Scientist: The target is Bola-like protein, with this sequence: MSARTDAEAEQNQITSGVTPDTLTSSLKEKLEATHVEIMDLSGGCGQMYEAIIVSPQFAKKTTLARHRLVNAALKQEIAAIHAWTPKCHTPEEWEKKKAAS

The starting antibody Fv, numbered sequentially along its heavy (H:) and light (L:) chains, is: VH: EVQLVQSGAEVKKPGESLKISCKGSGYTFTNDMVGWVRQMPGKGLEWMGMIFPRFSYARYSPSFQGQVTISADKSITTAYLQWSSLKASDTAMYYCARNRNDSKKKKSIPWGQGTLVTVSS VL: DIVMTQTPLSSPVTLGQPASISCRSSQSSPDPKAALFFSWLQQRPGQPPRLLIYKASSRASGVPDRFSGSGAGTDFTLKISRVEAEDVGVYYCMQHYDLPPTFGGGTKVEIK

The two are predicted to dock like this:
């Protein structure tokens, strides 16, 4: 791994081009997400996101397979940030989870 | 102006339940997350967990998972911290803090004034 | 959990003189991005904490420029160029690079 310069580190601090809006748009377009919730755990730095993603495309897939779909859809975005943690639900699973809360 | 106002001090006995509140005003709940921090008497700060009130999604520090419940009522912009059975070791000051995702301005984090919880026989 | 170790535990300082506080992370393989997830908080007596510095070196809203932060990797420093009476309190470092977020043990700054 090549060392990052101070300029590259500062560039990453200012902007990655990745925002909750860009993530939401990509997930809706590429995975037909019906509900997306993005949480920036980096205190507004845009570098650590946890996401709730609801899509019918997750039906009958394992957790690993669901993560692979998301990672493929968001390849460039994930490469630009420090951490990404998806929580993938089908619409049926999401309705059940909301009812239990 | 953004304000977080917490419920008043509590004096409780071990085994009793308790729910303390953190009401936000002067903002919308869009993209806000509310965190809870414990400070035991004479000690430092401990992150307990947070909630995204829009969907009532809570995340906990492993040390507090299963020990407390974090919840919210978005209709009144209020977050809650709740114990089903208090222990003497729960005696502490509890703060709520709001984390806003606005990277275009200098960052600020409004904190509540704190709620002192005293648990003793 | 990442342990944040602050030194000194207490920093008595003459009014108008500088103060310096160090914080060391237990991360064994520091990421160049670690600074983005590093903050300093101030807690004045009887008050809730407030954010002073985020991203290791960026001052929060309303924080005077006598406060400066620096550092990278696992070693971070908060400096107060000229301590004023209102600067008395406990200062905490905080990381949120790895979850859960963790705080240093605190450094008490007081006027001697």
């Amino acid at each position: 791994m090549s060392a990052r310069t101070d300029a590259e580190a500062e560039q990453n601090q200012i902007t990655s081009g990745v925002t909750p809006d860009t993530l939401t748009s990509s997930l809706k377009e590429k995975l037909e997400a019906t509900h997306v919730e993005i949480m920036d755990l980096s205190g507004g730095c845009g570098q650590m996101y946890e996401a709730i993603i609801v899509s019918p495309q997750f039906a009958k897939k394992t957790t690993l397979a669901r993560h692979r779909l998301v990672n493929a859809a968001l390849k460039q975005e994930i490469a630009a940030i420090h951490a990404w943690t998806p929580k993938c639900h089908t619409p049926e699973e999401w309705e059940k989870k909301k009812a239990a809360s | 102006e953004v304000q977080l106002v917490q419920s008043g001090a509590e004096v409780k006995k071990p085994g009793e339940s308790l729910k303390i509140s953190c009401k936000g005003s002067g903002y919308t709940f869009t993209n806000d997350m509310v965190g809870w921090v414990r400070q035991m008497p004479g000690k430092g700060l401990e992150w307990m967990g947070m909630i995204f009130p829009r969907f009532s999604y809570a995340r906990y520090s492993p040390s507090f998972q299963g020990q407390v419940t974090i919840s919210a009522d978005k209709s009144i912009t209020t977050a809650y911290l709740q114990w089903s059975s208090l222990k003497a070791s729960d005696t502490a000051m509890y703060y709520c803090a709001r984390n806003r995702n606005d990277s275009k301005k200098k960052k600020s984090i409004p904190w509540g004034q704190g709620t002192l919880v005293t648990v003793s026989s | 959990d990442i342990v944040m170790t602050q030194t000194p535990l207490s920093s008595p300082v003459t009014l108008g003189q500088p103060a310096s506080i160090s914080c060391r992370s237990s991360q064994s393989s520091p990421d160049p991005k670690a600074a983005l997830f590093f903050s300093w908080l101030q807690q004045r007596p009887g008050q809730p904490p407030r954010l002073l510095i985020y991203k290791a070196s960026s001052r929060a809203s309303g924080v005077p420029d006598r406060f400066s932060g620096s550092g990278a990797g696992t070693d971070f420093t908060l400096k107060i160029s000229r301590v004023e009476a209102e600067d008395v309190g406990v200062y905490y470092c905080m990381q949120h690079y790895d979850l859960p977020p963790t705080f240093g043990g605190g450094t008490k700054v007081e006027i001697k």

Colleague: All structures and binding outcomes here are computed predictions, not measurements.

Scientist: How does L:S58N compare with the starting design in affinity?

Colleague: It is predicted to match it closely. The pose shifts, but neither serine nor asparagine at this CDR-L2 position makes steady contact with the target. The starting design remains the parent, the best so far, on which the next step builds.

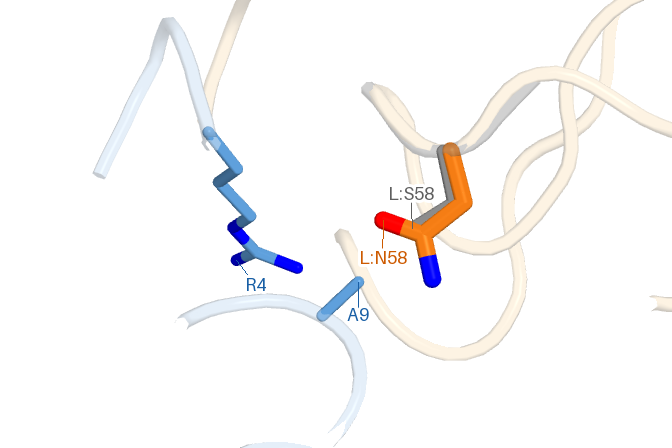
L:S58N is shown with the old side chain in gray, the new one in orange, and target Arg4 and Ala9 in blue. Each close-up shows one of several predicted models, with close polar atoms joined by dashes; only those that persist from model to model count as bonds in the text.

Scientist: Say whether L:F37N raises binding.

Colleague: It doesn't; predicted binding is flat. In CDR-L1, L:Phe37 lies against target Ser42, Gln47, Met48 and His82, whereas asparagine only grazes the surface. As the pose shifts, H:Phe55 reaches target Trp94 and H:Asn101 hydrogen bonds to the target backbone at Ile38 and Asp40, which may offset the lost packing. The parent stays.

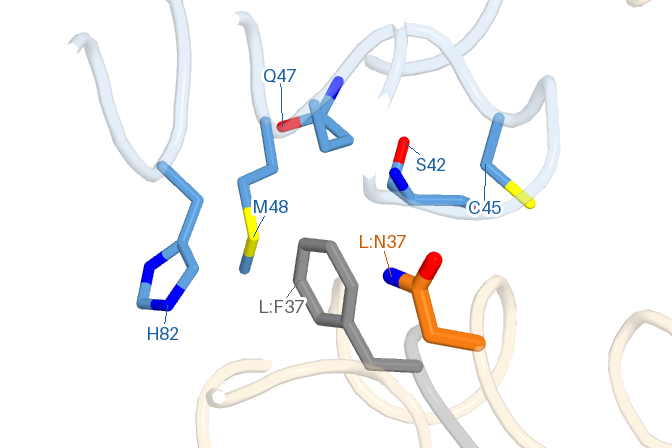
L:F37N is shown with target Ser42, Cys45, Gln47, Met48 and His82.

Scientist: Can you tell me whether L:Y97N improves or worsens binding?

Colleague: It worsens predicted binding, so it is dropped. L:Tyr97 in CDR-L3 rests against target His82 and hydrogen bonds to it through its own backbone. Asparagine has the same backbone groups, so the missing ring may be what matters, but the variant cannot be placed reliably enough to tell.

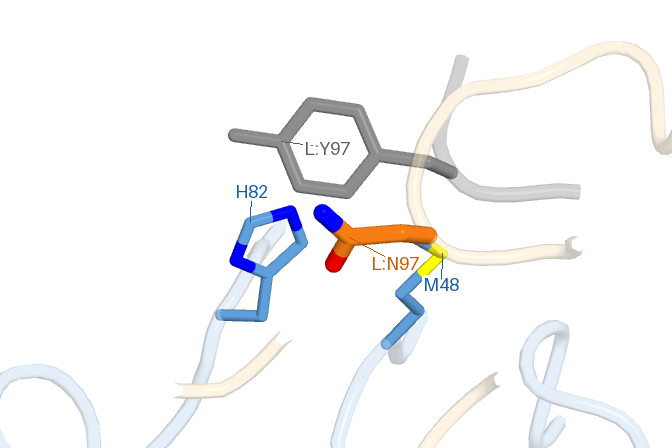
L:Y97N appears with target Met48 and His82.

Scientist: If we introduce H:Y57A, should we expect the binder to improve?

Colleague: No, expect no meaningful change. The CDR-H2 tyrosine leans on target Ile52 and Lys87, while alanine just brushes target Met39. In the shifted pose, light-chain contacts with target Gln47 and Cys45 are lost, but H:Asn99 meets target Gly43 and L:Leu99 meets target Leu41. The trade seems even, and the tyrosine stays.

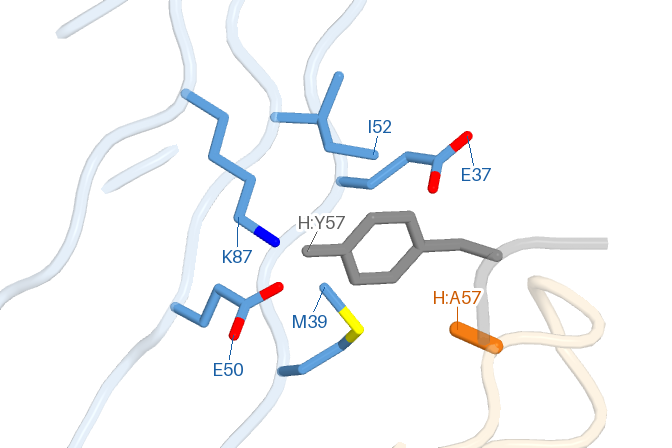
H:Y57A is shown with target Met39, Glu50, Ile52 and Lys87.

Scientist: Consider H:M50T/L:F37Y/L:Y97L. Does it raise, lower or preserve binding?

Colleague: It lowers predicted binding and is set aside. In the parent, H:Met50 of CDR-H2 touches target Leu41, and both light-chain rings touch target His82. The variant's pose is uncertain. Losing L:Tyr97 again is a plausible cause, but this step cannot separate the three substitutions.

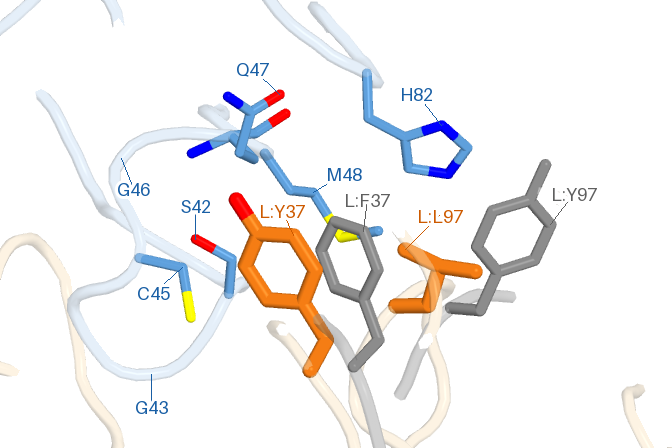
L:F37Y and L:Y97L appear with target Ser42, Gln47, Met48 and His82.

Scientist: Is H:F52M expected to increase affinity?

Colleague: No change is expected. Although the pose moves, methionine sits against target Met39 as the CDR-H2 phenylalanine does, suggesting that either hydrophobic side chain can serve. The parent keeps phenylalanine.

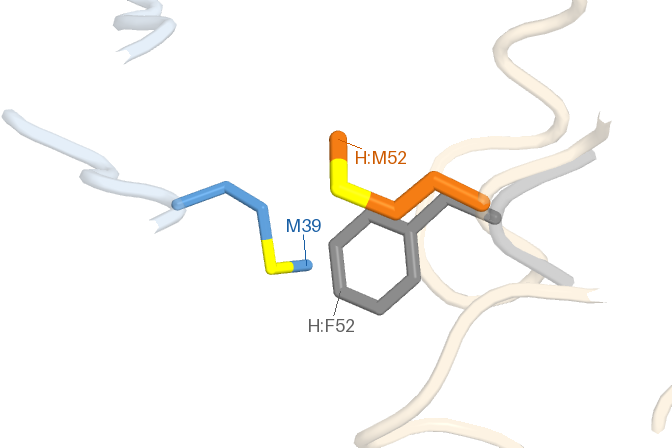
H:F52M is shown with target Met39.

Scientist: I would like to know how L:A35S compares with the parent.

Colleague: The two are close in predicted affinity, so the parent stands. L:Ala35 in CDR-L1 only skims target Gln13, leaving little to lose. The serine variant has no dependable pose, so its contacts are unknown.

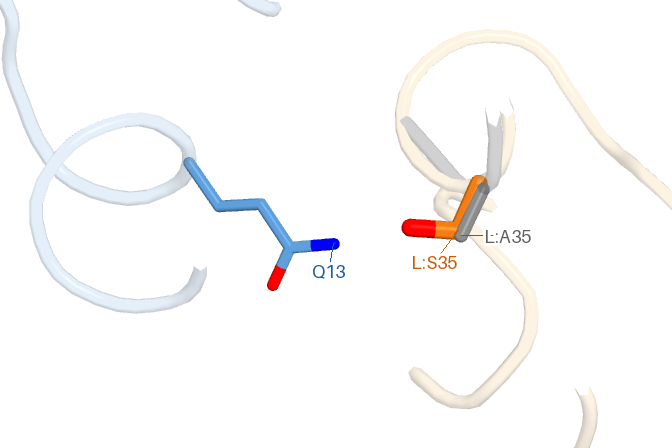
L:A35S appears with target Gln13.

Scientist: Does H:R59G raise binding?

Colleague: It doesn't; it is predicted to lower it. H:Arg59 in CDR-H2 forms a salt bridge with target Glu50. Glycine removes that charge and makes the backbone more flexible. Either could hurt, though the new pose is too uncertain to interpret. Arginine is retained.

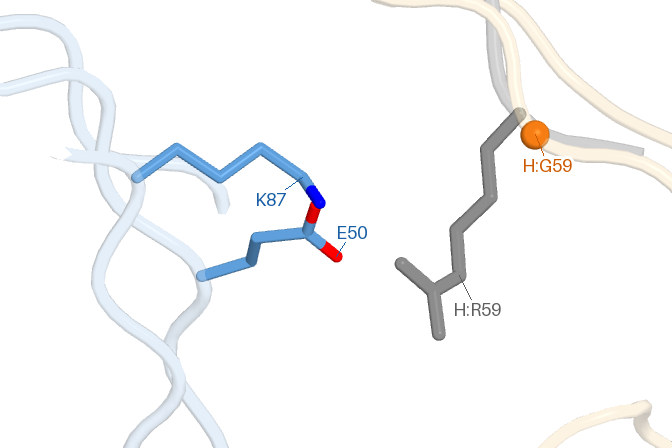
H:R59G is shown with target Glu50 and Lys87.

Scientist: Does H:R59M improve or worsen binding?

Colleague: It worsens it in the prediction, again without a reliable pose, and the parent stays. Methionine keeps much of arginine's length but cannot form a salt bridge with target Glu50. Together with the glycine result, that points to the charged tip as the useful part.

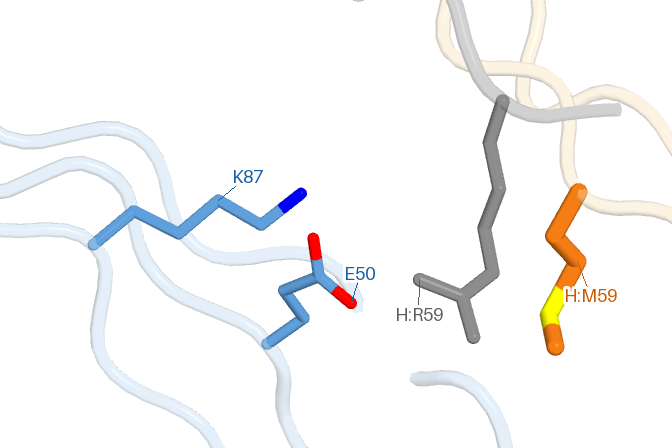
H:R59M is shown with target Glu50 and Lys87.

Scientist: Should we expect an improvement from H:N99K?

Colleague: No, expect about the same binding. H:Asn99 in CDR-H3 hardly reaches target Gly43, while the longer lysine lies along target Leu41 and hydrogen bonds to its backbone. The cost of ordering and partly burying a charged side chain may cancel that gain. It is not carried forward.

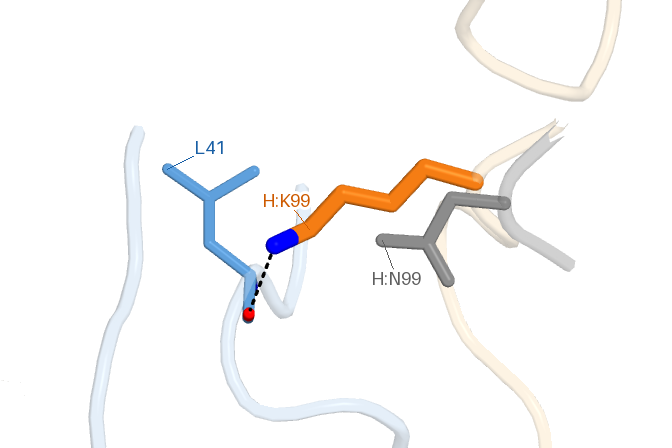
H:N99K appears with target Leu41.

Scientist: Take H:F55N. Does it raise, lower or preserve binding?

Colleague: It raises predicted binding. In CDR-H2, H:Phe55 presses a nonpolar ring against target Glu37, whereas asparagine hydrogen bonds to it, probably a better match for an acidic residue. The pose also shifts: H:Arg100 makes a backbone hydrogen bond with target Gly44, and H:Asn101 bonds to the target backbone at Ile38 and Asp40. Those may contribute, although H:Tyr57 loses its packing with target Lys87, and L:Phe37 with target Met48. This variant becomes the parent.

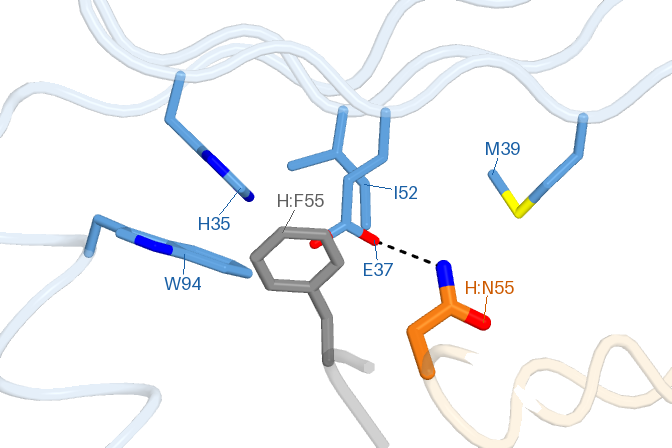
H:F55N is shown with target His35, Glu37, Met39, Ile52 and Trp94.

Scientist: Is H:D102S expected to increase affinity?

Colleague: No, it is expected to stay level. The CDR-H3 aspartate only grazes target Gly44, while serine touches target Pro20 and hydrogen bonds to target Asp40 and Tyr49. The pose moves, adding contacts with target Glu10, Asn12 and Thr15, but H:Asn101 loses packing against target Asp40, and H:Ser103 against target Cys45. The interface seems rearranged without net benefit, so aspartate stays.

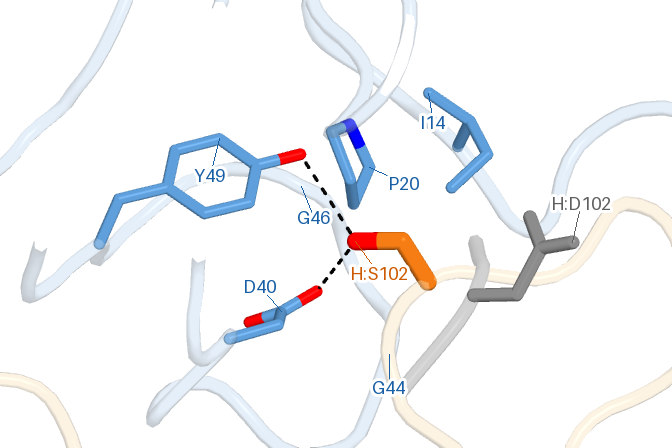
H:D102S appears with target Pro20, Asp40, Gly44 and Tyr49.

Scientist: How does L:H96M compare with the parent in affinity?

Colleague: It is a close match in the prediction. In the parent, L:His96 of CDR-L3 contacts target Ser42 and Cys45 and hydrogen bonds to that serine's backbone. Methionine only brushes target Leu41, Gly43 and Met48, so the histidine's contacts appear dispensable. The parent is unchanged.

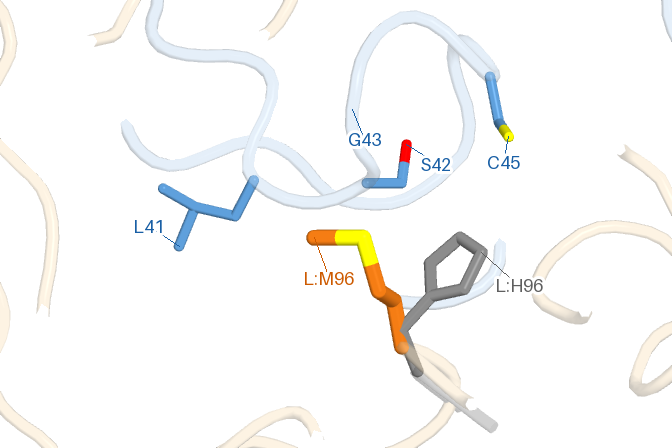
L:H96M is shown with target Leu41, Ser42, Gly43 and Cys45.

Scientist: Say whether H:R54K/L:Y54R/L:H96M raises binding.

Colleague: It does, by prediction, and all three substitutions enter the parent. Neither position 54, in CDR-H2 or the light framework, touches the target steadily before or after, and L:Met96 again gives up the bond to target Ser42. In the shifted pose, H:Phe52 extends onto target Asp40 and Leu41, and H:Asn101 pairs backbone to backbone with target Gly43. Bonds to target Ile38 and Gly44 go, as does packing between H:Met33 and target Met39. The repositioning may explain the gain, but no single substitution can be credited.

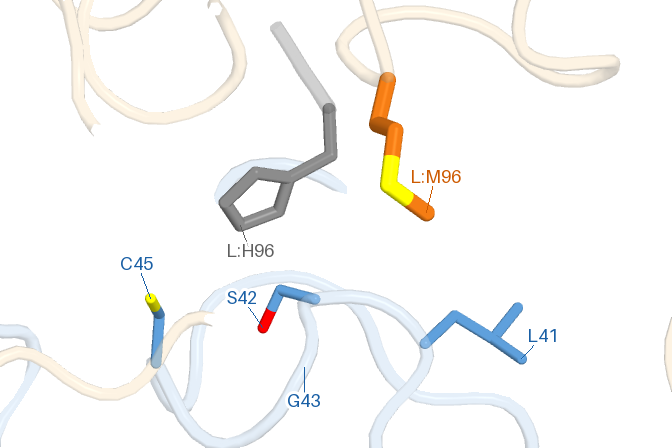
L:H96M, one substitution of this step, appears with target Leu41, Ser42, Gly43 and Cys45.

Scientist: Can you tell me whether H:F52A/H:N55Y/L:R54Y improves or worsens binding?

Colleague: It worsens modelled binding. H:Phe52 spans target Met39, Asp40 and Leu41, while alanine scarcely reaches the first of them. H:Tyr55 lies against target Glu37 and Met39 without asparagine's hydrogen bond, and the light-chain reversion makes no steady contact. The pose shifts, and H:Asp102 loses its backbone bond with target Gly43. Any of these changes could matter, and none is kept.

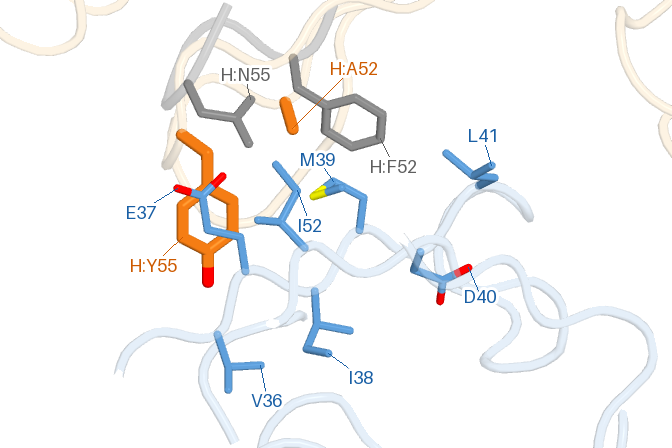
H:F52A and H:N55Y are shown with target Glu37, Met39, Asp40 and Leu41.

Scientist: If we introduce H:R59H, should the binder improve?

Colleague: No, expect a decline. The salt bridge with target Glu50 gives way to glancing contact with that residue and target Leu41. Histidine is shorter and mostly uncharged at neutral pH, so this result, like those for glycine and methionine, suggests a need for a positive charge with reach. Arginine stays.

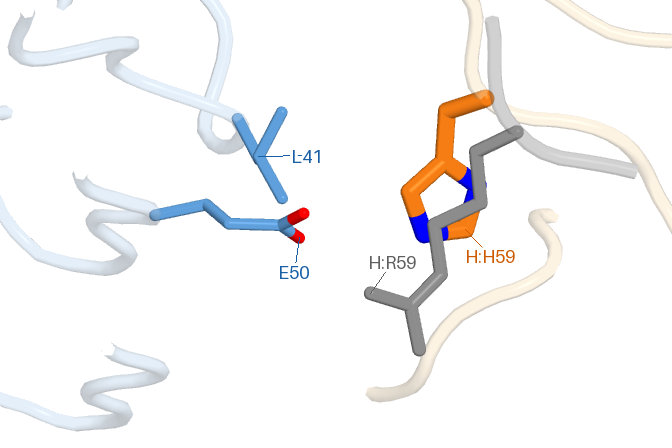
H:R59H appears with target Leu41 and Glu50.

Scientist: Consider H:F52A/H:N55Y/H:S108E. Is binding raised, lowered or preserved?

Colleague: It is predicted to be lowered, so the parent stands. H:Ala52 keeps contact with target Met39 but not Asp40 or Leu41, and H:Tyr55 again lacks the hydrogen bond to target Glu37. Position 108 in CDR-H3 has no steady contact either way, while H:Arg59 gains packing against target Leu41. The pair shared with the earlier triple is the likely cause, though neither member is isolated.

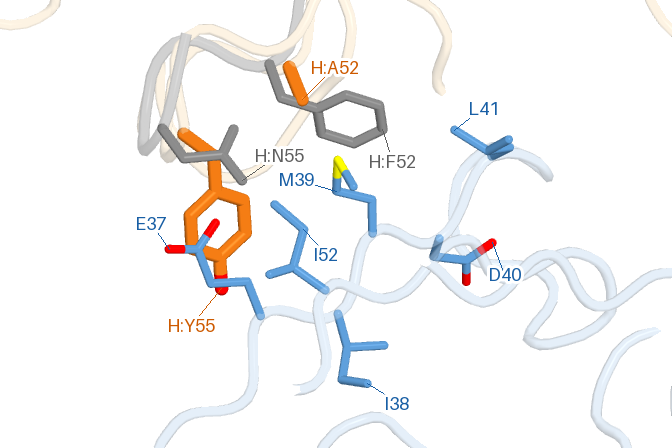
H:F52A and H:N55Y appear with target Glu37, Met39, Asp40, Leu41 and Ile52.

Scientist: Is H:M33A expected to increase affinity?

Colleague: Yes, a large increase is expected, and this becomes the parent. H:Met33 in CDR-H1 rests on target Leu41, whereas alanine has no steady contact, and H:Tyr57 also loses packing against target Glu50. These losses don't explain the gain. A smaller side chain might relieve crowding near target Leu41, but that is conjecture.

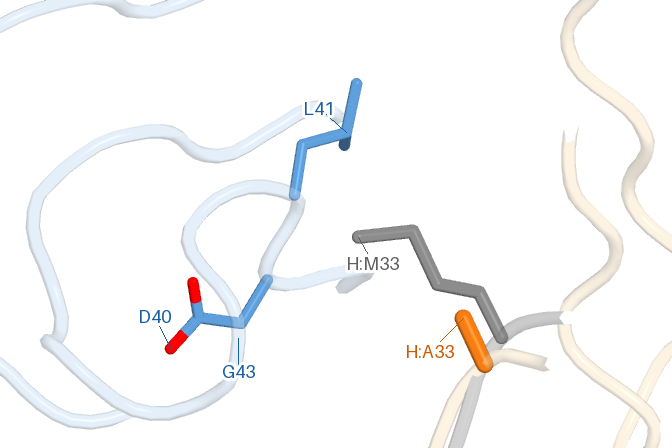
H:M33A is shown with target Asp40, Leu41 and Gly43.

Scientist: Which design is best overall?

Colleague: The one carrying H:M33A/H:R54K/H:F55N/L:Y54R/L:H96M. It is predicted to bind far better than the start, and its interface is modelled with confidence. Its sequence is: VH: EVQLVQSGAEVKKPGESLKISCKGSGYTFTNDAVGWVRQMPGKGLEWMGMIFPKNSYARYSPSFQGQVTISADKSITTAYLQWSSLKASDTAMYYCARNRNDSKKKKSIPWGQGTLVTVSS VL: DIVMTQTPLSSPVTLGQPASISCRSSQSSPDPKAALFFSWLQQRPGQPPRLLIRKASSRASGVPDRFSGSGAGTDFTLKISRVEAEDVGVYYCMQMYDLPPTFGGGTKVEIK

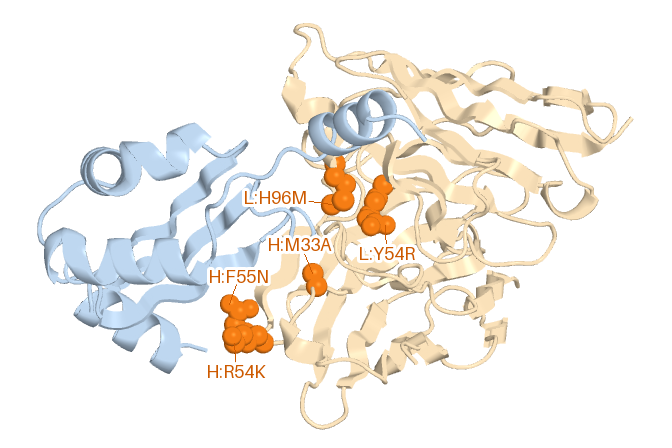
The whole final complex is shown with the target in pale blue, the binder in pale orange, and side chains that differ from the start as orange spheres.

Scientist: What does this target want from a binder?

Colleague: The predictions favor polar partners for its acidic strand residues: arginine at H:59 for a salt bridge with target Glu50, and asparagine at H:55 for a hydrogen bond with target Glu37. They also seem to favor a sizeable hydrophobic residue at H:52, over target Met39 to Leu41, and strongly prefer alanine to methionine at H:33.

Along the target's loops, they favor keeping L:Tyr97 against target His82. In the best design, the backbones of H:Asn101 and H:Asp102 bond to target Gly43, L:Lys33 bonds to target Gln47, L:Leu36 covers target Gln13 and Ile14, and L:Leu99 meets target Met48. H:Tyr57 and L:Phe37 make broad contacts too, although each is replaceable in the starting design.

The predictions argue against removing the charge at H:59, losing the ring at L:97, or pairing alanine at H:52 with tyrosine at H:55. They favor well-matched chemistry and size over simply adding contacts.